Researcher: Which surface of the target, a DUF4232 domain-containing protein from Streptomycetaceae, does this minibinder cover?

Modeller: A patch of strands with exposed hydrophobic side chains, flanked by an aspartate-rich loop and a glycine-rich tail. All structures and binding effects here come from computer models, not measurements.

Researcher: The target sequence is MAEHGGEGAGDGRADDLEITAKDGTIDGDPDGTVVVELKNRGGRSCAISGYAGVDLKTNAGSLSAKRTGEQAPSAIVKAGESTFFGINYPYNKSGGSGIRVTGVLVTPPNETKTVSLPWPGAATLPVTDGSGSPVKVGPIGSAGQGG

The starting binder is QSEFEREFMRQVRRLARRARRNESLFEFMLNRLLNLFLSRRRARRFRKYFARRAEEEYRRAAQ

In silico complex, binder last:
Amino acid sequence: MAEHGGEGAGDGRADDLEITAKDGTIDGDPDGTVVVELKNRGGRSCAISGYAGVDLKTNAGSLSAKRTGEQAPSAIVKAGESTFFGINYPYNKSGGSGIRVTGVLVTPPNETKTVSLPWPGAATLPVTDGSGSPVKVGPIGSAGQGG
Amino acid sequence: QSEFEREFMRQVRRLARRARRNESLFEFMLNRLLNLFLSRRRARRFRKYFARRAEEEYRRAAQ
Repeated sequence: MAEHGGEGAGDGRADDLEITAKDGTIDGDPDGTVVVELKNRGGRSCAISGYAGVDLKTNAGSLSAKRTGEQAPSAIVKAGESTFFGINYPYNKSGGSGIRVTGVLVTPPNETKTVSLPWPGAATLPVTDGSGSPVKVGPIGSAGQGG
Repeated sequence: QSEFEREFMRQVRRLARRARRNESLFEFMLNRLLNLFLSRRRARRFRKYFARRAEEEYRRAAQ
């Protein structure tokens, strides 16, 4: 956690952020997407940059999202405005019952507080061979670099 | 060309319906769509054109 005394824009805090999640899958994309909105409900601009911690709650335990590794832009979010990030996940295409997702935990960067949200994506994930998390989280403030 | 642009505009209309009046959500999702459709470097020079077409459609759908 980086702290600065009393200047204008400061780090965003979970208590000042309204966090919601929606399905954001684009037709033609082979994977699912959940878009998370971080709305500044505070009275001043705040700086939010980097990656949120993202964990899916499932019937098989917690599944942490792996960062995409894309460079995160610096984001200043004015009072009343929002920034966004995406969560990408594979669909269960195997024909089996898969792993059931019951919710998602979001921890903004530089915060210790975690927000629990309903999961708006597909109800199941494919069963994996344990070779790492198939769920990925993108940087805050960027849709991903297209070029 | 027209088939690619037609499919892109179909996706834009779907995004506009999902975003409704949330302009910043539309912008975020539009950038994801542009990245998906223009992933190769040759298409990147047309990004401004496609973004403009999408913005016009969004404003039309919001009226």

How do they meet?

Modeller: The binder's first helix reaches target Thr25 and Asp27, while its second lies across target Ile26, Val35 and Phe84. Each trial is compared with the parent sequence, the best binder up to that point. Residue numbers are the binder's unless I say target.

Researcher: Is p.Leu25Ala with p.Asn35Gln deleterious to binding?

Modeller: Yes, severely, the prediction says. No reliable binding arrangement emerges. Leu25 rests against target Phe84 and Asn35 hydrogen-bonds to the target Gly144 backbone, so either loss could matter.

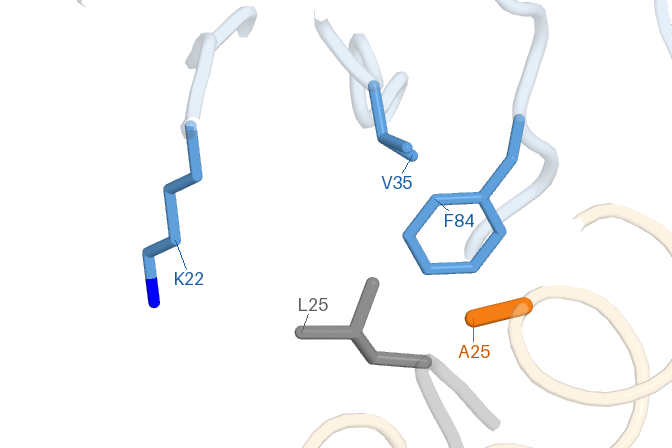
The p.Leu25Ala site near target Val35 and Phe84, with the old side chain gray, the new orange and target residues blue. Dashes in these pictures mark polar contacts in a single prediction; only those that persist from model to model count as bonds in the text.

Researcher: What happens to binding in the p.Ser24Tyr, p.Asn35Gln variant?

Modeller: It likely goes down. Tyr24 adds contact with target Ser82, but Leu25 leaves target Phe84 and Arg32 loses target Asn88 and Ala143. Gln35, perhaps too long, misses the bond to target Gly144.

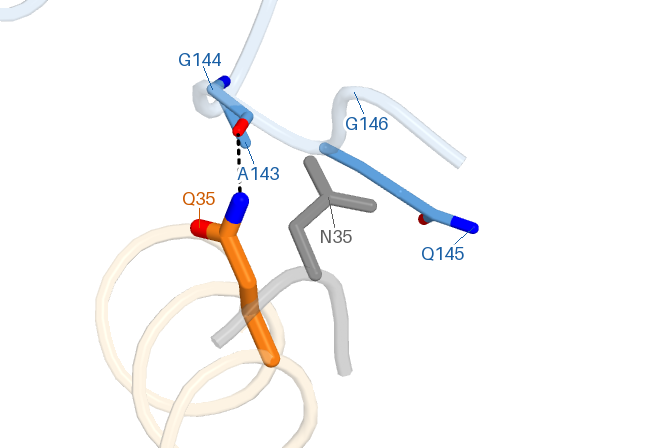
The p.Asn35Gln site beside target Gly144 and Gln145.

Researcher: After p.Ser24Lys, p.Phe28His and p.Asn31Ser, how well does this binder bind?

Modeller: Probably far less well, with no dependable placement. Phe28 covers target Val35, Phe84 and Phe85, which a smaller, more polar histidine may do poorly, though the other mutations could contribute.

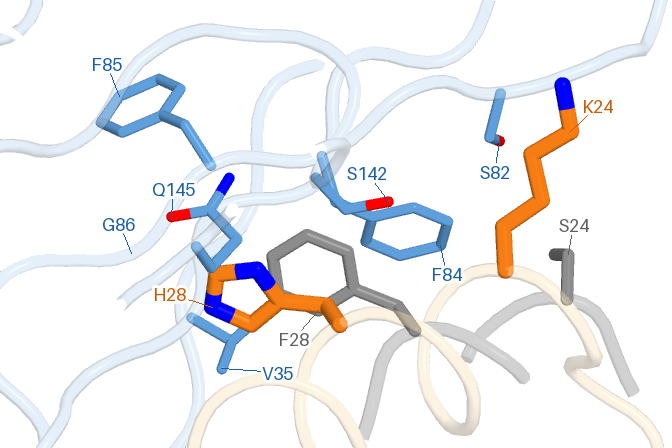
The p.Phe28His and p.Ser24Lys sites near target Val35, Phe84 and Phe85.

Researcher: Predict the outcome of p.Arg14Glu with p.Ser24Thr on complex formation.

Modeller: It is predicted to be disfavoured. Thr24 still meets target Phe84, but the Arg14 salt bridge to target Asp27 disappears. Although Arg10 takes it over, glutamate near that acidic loop may be repelled.

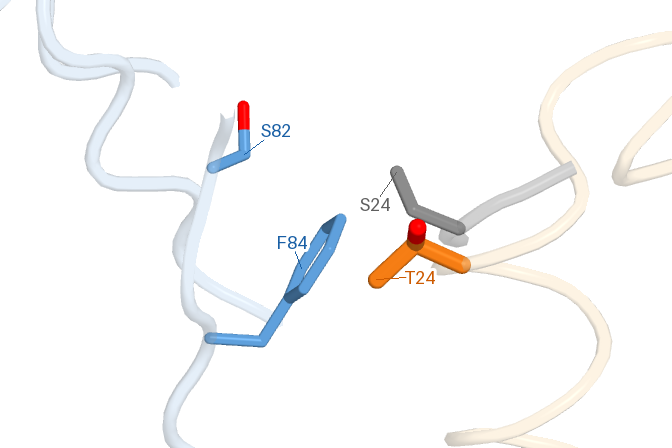
The p.Ser24Thr site beside target Ser82 and Phe84.

Researcher: Is p.Leu38Gln with p.Ser39Asn deleterious?

Modeller: No, it is predicted to be neutral. Neither original residue holds the target, and Asn39 only grazes the end of the target's tail.

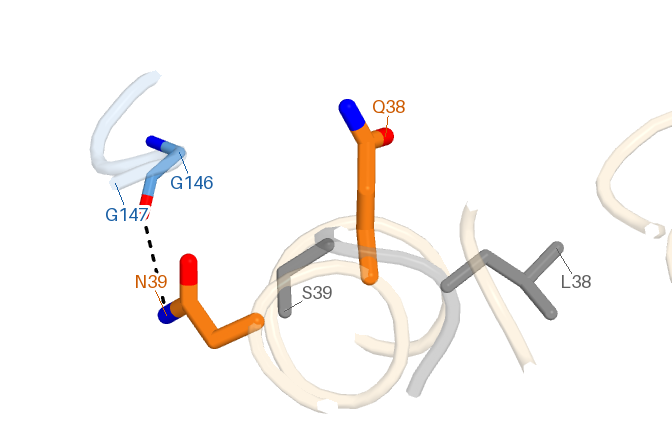
The p.Ser39Asn and p.Leu38Gln sites near target Gly146 and Gly147.

Researcher: What happens with p.Leu25Phe and p.Leu33Asp?

Modeller: Binding likely falls sharply, and the complex becomes uncertain. Leu33 lies against target Ile26, where aspartate would put charge on a hydrophobic surface. The bulkier Phe25 may also contribute.

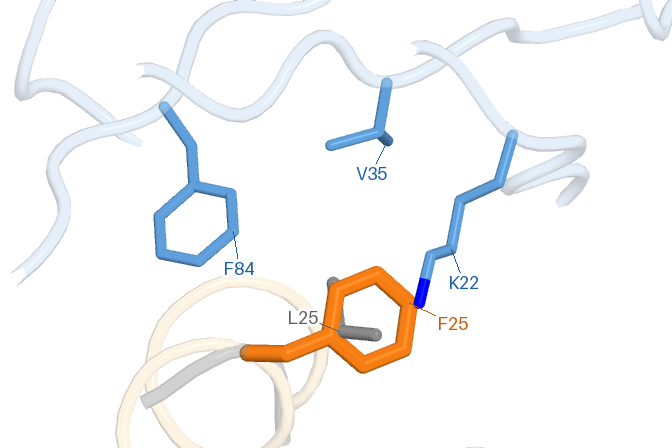
The p.Leu25Phe site near target Lys22, Val35 and Phe84.

Researcher: After p.Phe50Tyr and p.Glu55Ile, how well does it bind?

Modeller: Probably better, and this becomes the parent sequence. Both positions are in the third helix, off the interface. Arg18 gains contact with target Gly24 and the target Asp23 backbone, but the contacts don't explain how these mutations help.

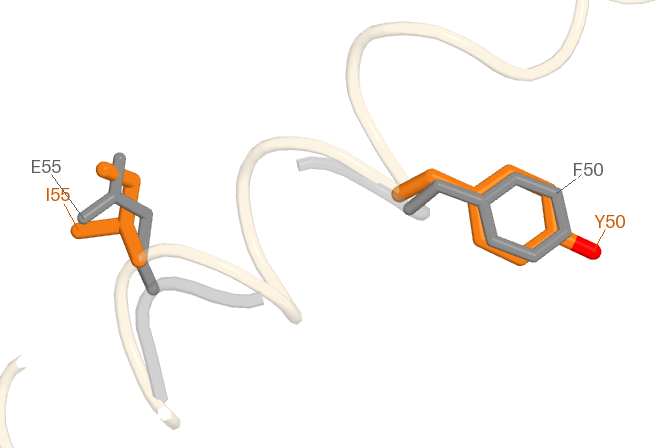
The p.Phe50Tyr and p.Glu55Ile sites, with no target residue close enough to draw.

Researcher: Predict the outcome of p.Arg10Met, p.Phe28Tyr and p.Met29Gln.

Modeller: Complex formation is predicted to be favoured, so all three enter the parent sequence. Tyr28 keeps most of the ring's contacts and hydrogen-bonds to the target Gly86 backbone. Gln29 trades nonpolar contact for a bond to the target Gly24 backbone, which Arg32 now also binds. Met10 stays clear, and Arg18 loses its recent gains. Satisfying exposed backbone plausibly helps, but no mutation is isolated.

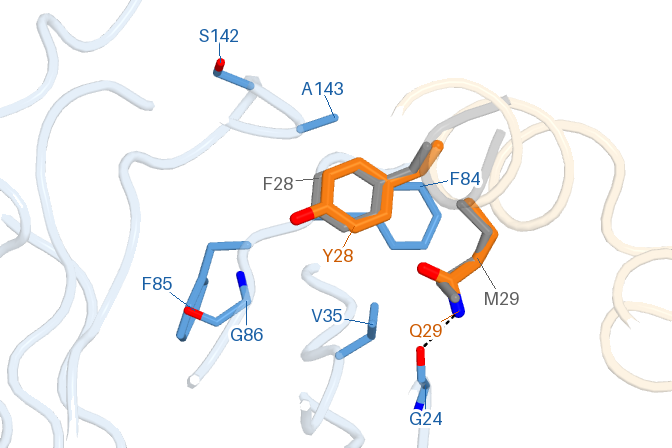
The p.Phe28Tyr and p.Met29Gln sites near target Gly24, Phe84 and Gly86.

Researcher: Is the set p.Arg18Phe, p.Arg32Met and p.Leu33Asn deleterious?

Modeller: Yes, strongly so in the prediction, which finds no trustworthy arrangement. It removes arginines that bond to target Thr25, Gly24, Asp29 and Thr33, and makes a hydrophobic partner of target Ile26 polar. Their shares cannot be separated.

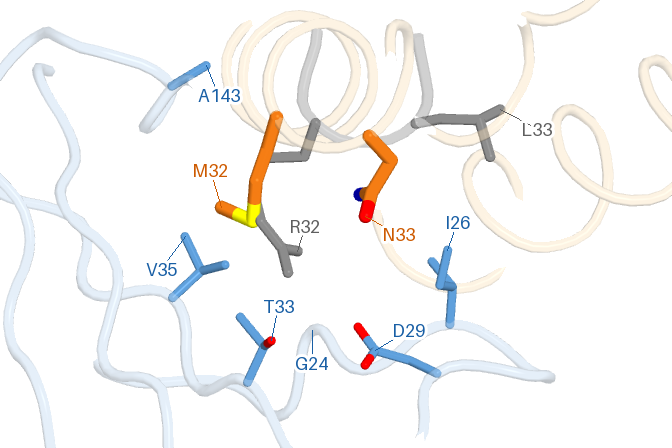
The p.Arg32Met and p.Leu33Asn sites around target Ile26, Asp29 and Thr33.

Researcher: What happens to binding with p.Arg14Ile and p.Arg32Leu?

Modeller: It likely stays put, and the parent sequence stands. Salt bridges to target Asp27 and Asp29 go, as do the bonds to target Gly24. However, Leu32 still touches target Ile26 and Ala143, Leu15 reaches that isoleucine, and Asn35 gains contacts along the target's tail. These may compensate.

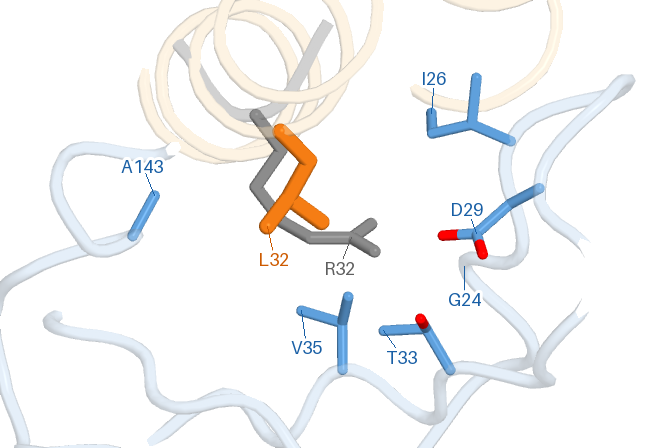
The p.Arg32Leu site near target Ile26, Asp29 and Ala143.

Researcher: After p.Tyr28Asp, p.Gln29Asn and p.Asn31Lys, how well does it bind?

Modeller: Probably much less well; its placement is unresolved. Aspartate puts charge where the ring covers target Val35 and Phe84, and the shorter Asn29 may not reach target Gly24. Position 31 has little contact to lose.

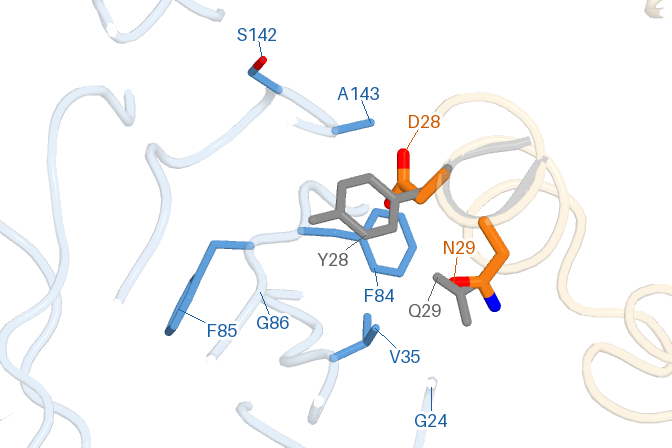
The p.Tyr28Asp and p.Gln29Asn sites, overlaid on the earlier pose, near target Gly24, Val35 and Phe84.

Researcher: Predict the outcome of p.Leu25Tyr with p.Leu36Tyr.

Modeller: Complex formation is predicted to be unaffected, so neither is kept. Tyr25 extends from target Phe84 to target Lys22 and Val35, and Tyr36 adds backbone bonds to target Gly28 and Asp29, while Arg18 loses target Thr25. The rings fit, but extra contacts need not mean improvement.

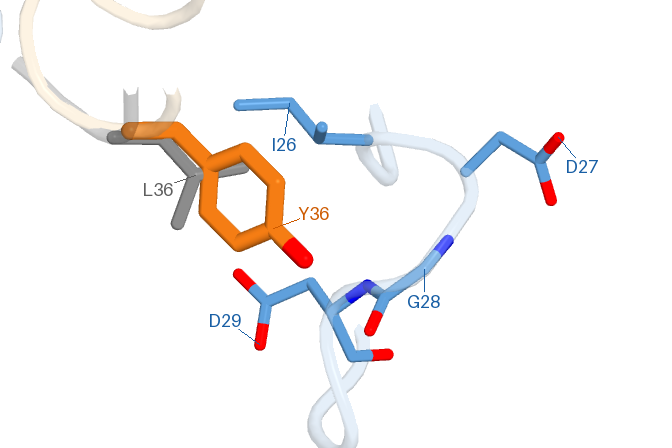
The p.Leu36Tyr site beside target Ile26, Gly28 and Asp29.

Researcher: Is p.Gln29Leu with p.Phe37Gln deleterious?

Modeller: Yes, it is predicted to be. Leu29 touches target Gly24 but cannot hydrogen-bond through its side chain, and Arg32 loses its bond there too. That may be the cost, though Phe37, only skimming target Asp27, could matter to the binder's fold.

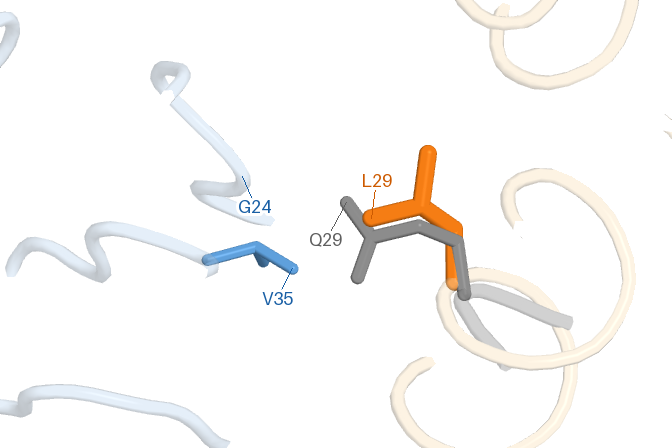
The p.Gln29Leu site near target Gly24 and Val35.

Researcher: What happens with p.Gln11Lys, p.Arg14Tyr and p.Tyr28Asn?

Modeller: Binding likely drops steeply, with no convincing complex. Gln11 and Arg14, which hold target Asp27, are replaced together with the central ring. Asparagine is probably too small and polar to cover that ring's patch.

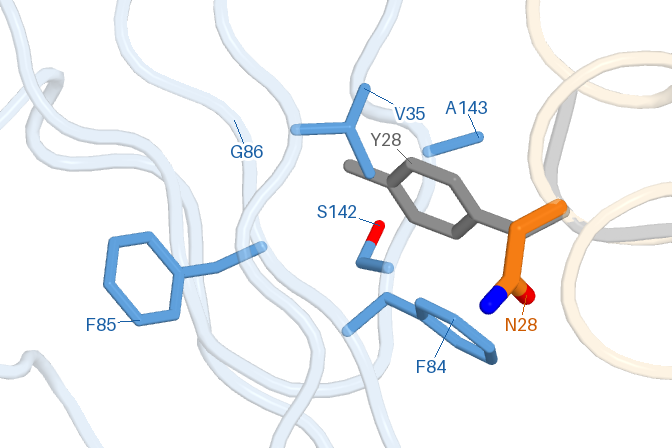
The p.Tyr28Asn site, overlaid on the earlier pose, near target Val35, Phe84 and Gly86.

Researcher: After p.Arg18Tyr and p.Tyr28Arg, how well does it bind?

Modeller: Probably far less well, again without a reliable placement. Arginine is large, so size alone seems insufficient at position 28, although losing the Arg18 bond to target Thr25 may also hurt.

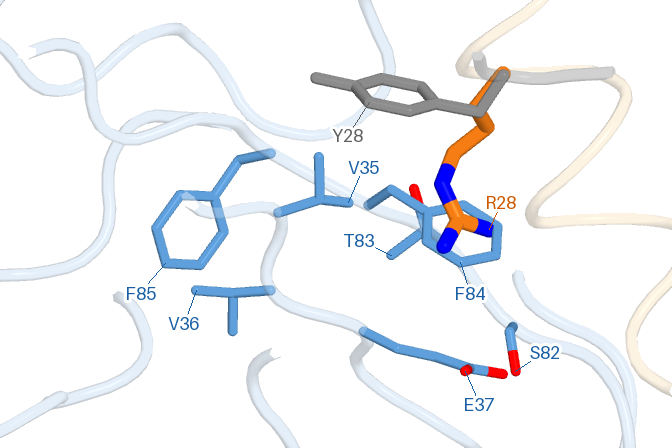
The p.Tyr28Arg site, overlaid on the earlier pose, near target Val35, Glu37 and Phe84.

Researcher: Predict the outcome of p.Gln11Ile with p.Ser24Asp.

Modeller: Complex formation is predicted to be unaffected, and the parent sequence stays. Ile11 touches target Asp27 without glutamine's backbone bond, and Asp24 still meets target Phe84. Leu36 slips off target Ile26, while Arg14 sits closer against target Asp27. Both mutated positions appear fairly tolerant.

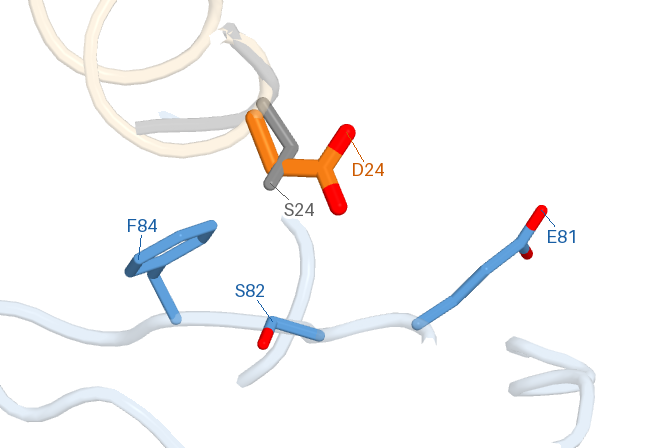
The p.Ser24Asp site near target Glu81, Ser82 and Phe84.

Researcher: Is p.Leu36Met with p.Leu38Ala deleterious?

Modeller: No, it is predicted to be advantageous, and both join the parent sequence. Met36 meets target Ile26 and Asp29 as leucine does, and position 38 stays off the interface. Arg18 gains a salt bridge and backbone bond with target Asp23. Flexible methionine may let the helices settle better, but that is inference.

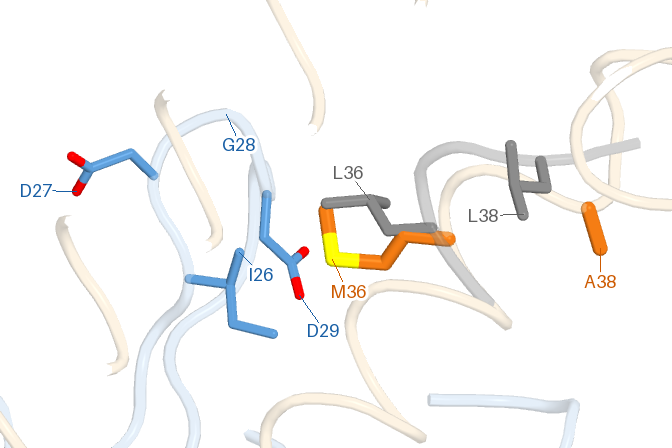
The p.Leu36Met and p.Leu38Ala sites with target Ile26 and Asp29.

Researcher: What happens with p.Gln11His, p.Arg32Phe and p.Asn35Gln?

Modeller: Binding likely goes down a long way. His11 loses the backbone bond to target Asp27, Phe32 keeps only target Ile26, and Gln35 again misses target Gly144. Arg18 also loses its backbone bond to target Asp23. Losses around the whole rim probably add up.

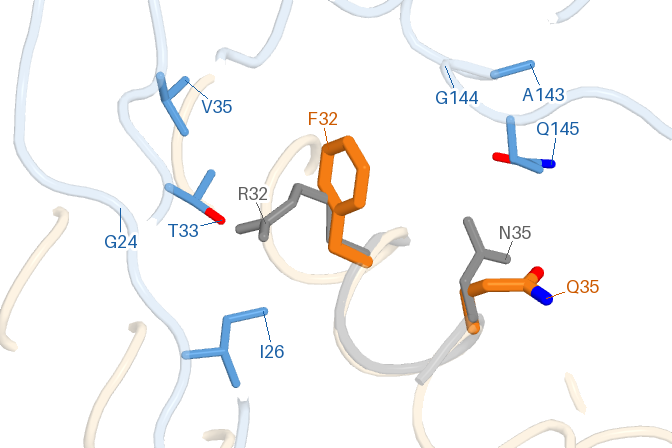
The p.Arg32Phe and p.Asn35Gln sites near target Ile26, Thr33 and Gly144.

Researcher: Which design is best overall?

Modeller: The one carrying p.Arg10Met, p.Phe28Tyr, p.Met29Gln, p.Leu36Met, p.Leu38Ala, p.Phe50Tyr and p.Glu55Ile. It is predicted to bind far better than the start, with a confidently modelled interface.

Its sequence is QSEFEREFMMQVRRLARRARRNESLFEYQLNRLLNMFASRRRARRFRKYYARRAIEEYRRAAQ

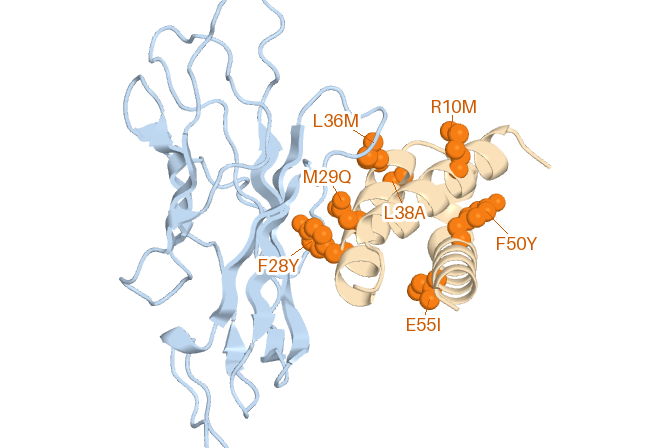
The final complex, with the target pale blue, the binder pale orange and changed side chains as orange spheres.

Researcher: What does this target want from a binder?

Modeller: The predictions favour an aromatic ring at position 28 over target Val35, Phe84 and Phe85, with tyrosine also bonding to target Gly86. Around it they favour substantial hydrophobic side chains: Leu25 against target Phe84, and Leu33 and Met36 against target Ile26.

At the rim, they favour hydrogen bonds to target backbone, from Gln29 and Arg32 to target Gly24 and from Asn35 to target Gly144. Arg14 and Arg18 complement target Asp27 and Asp23, although Arg14 and Arg32 can give way together to aliphatic residues at little predicted cost.

They argue against polar or charged replacements for the ring at 28 or the leucine at 33, glutamate at 14, and glutamine at 35. Each of those appears only alongside other mutations, so the warnings remain inferences.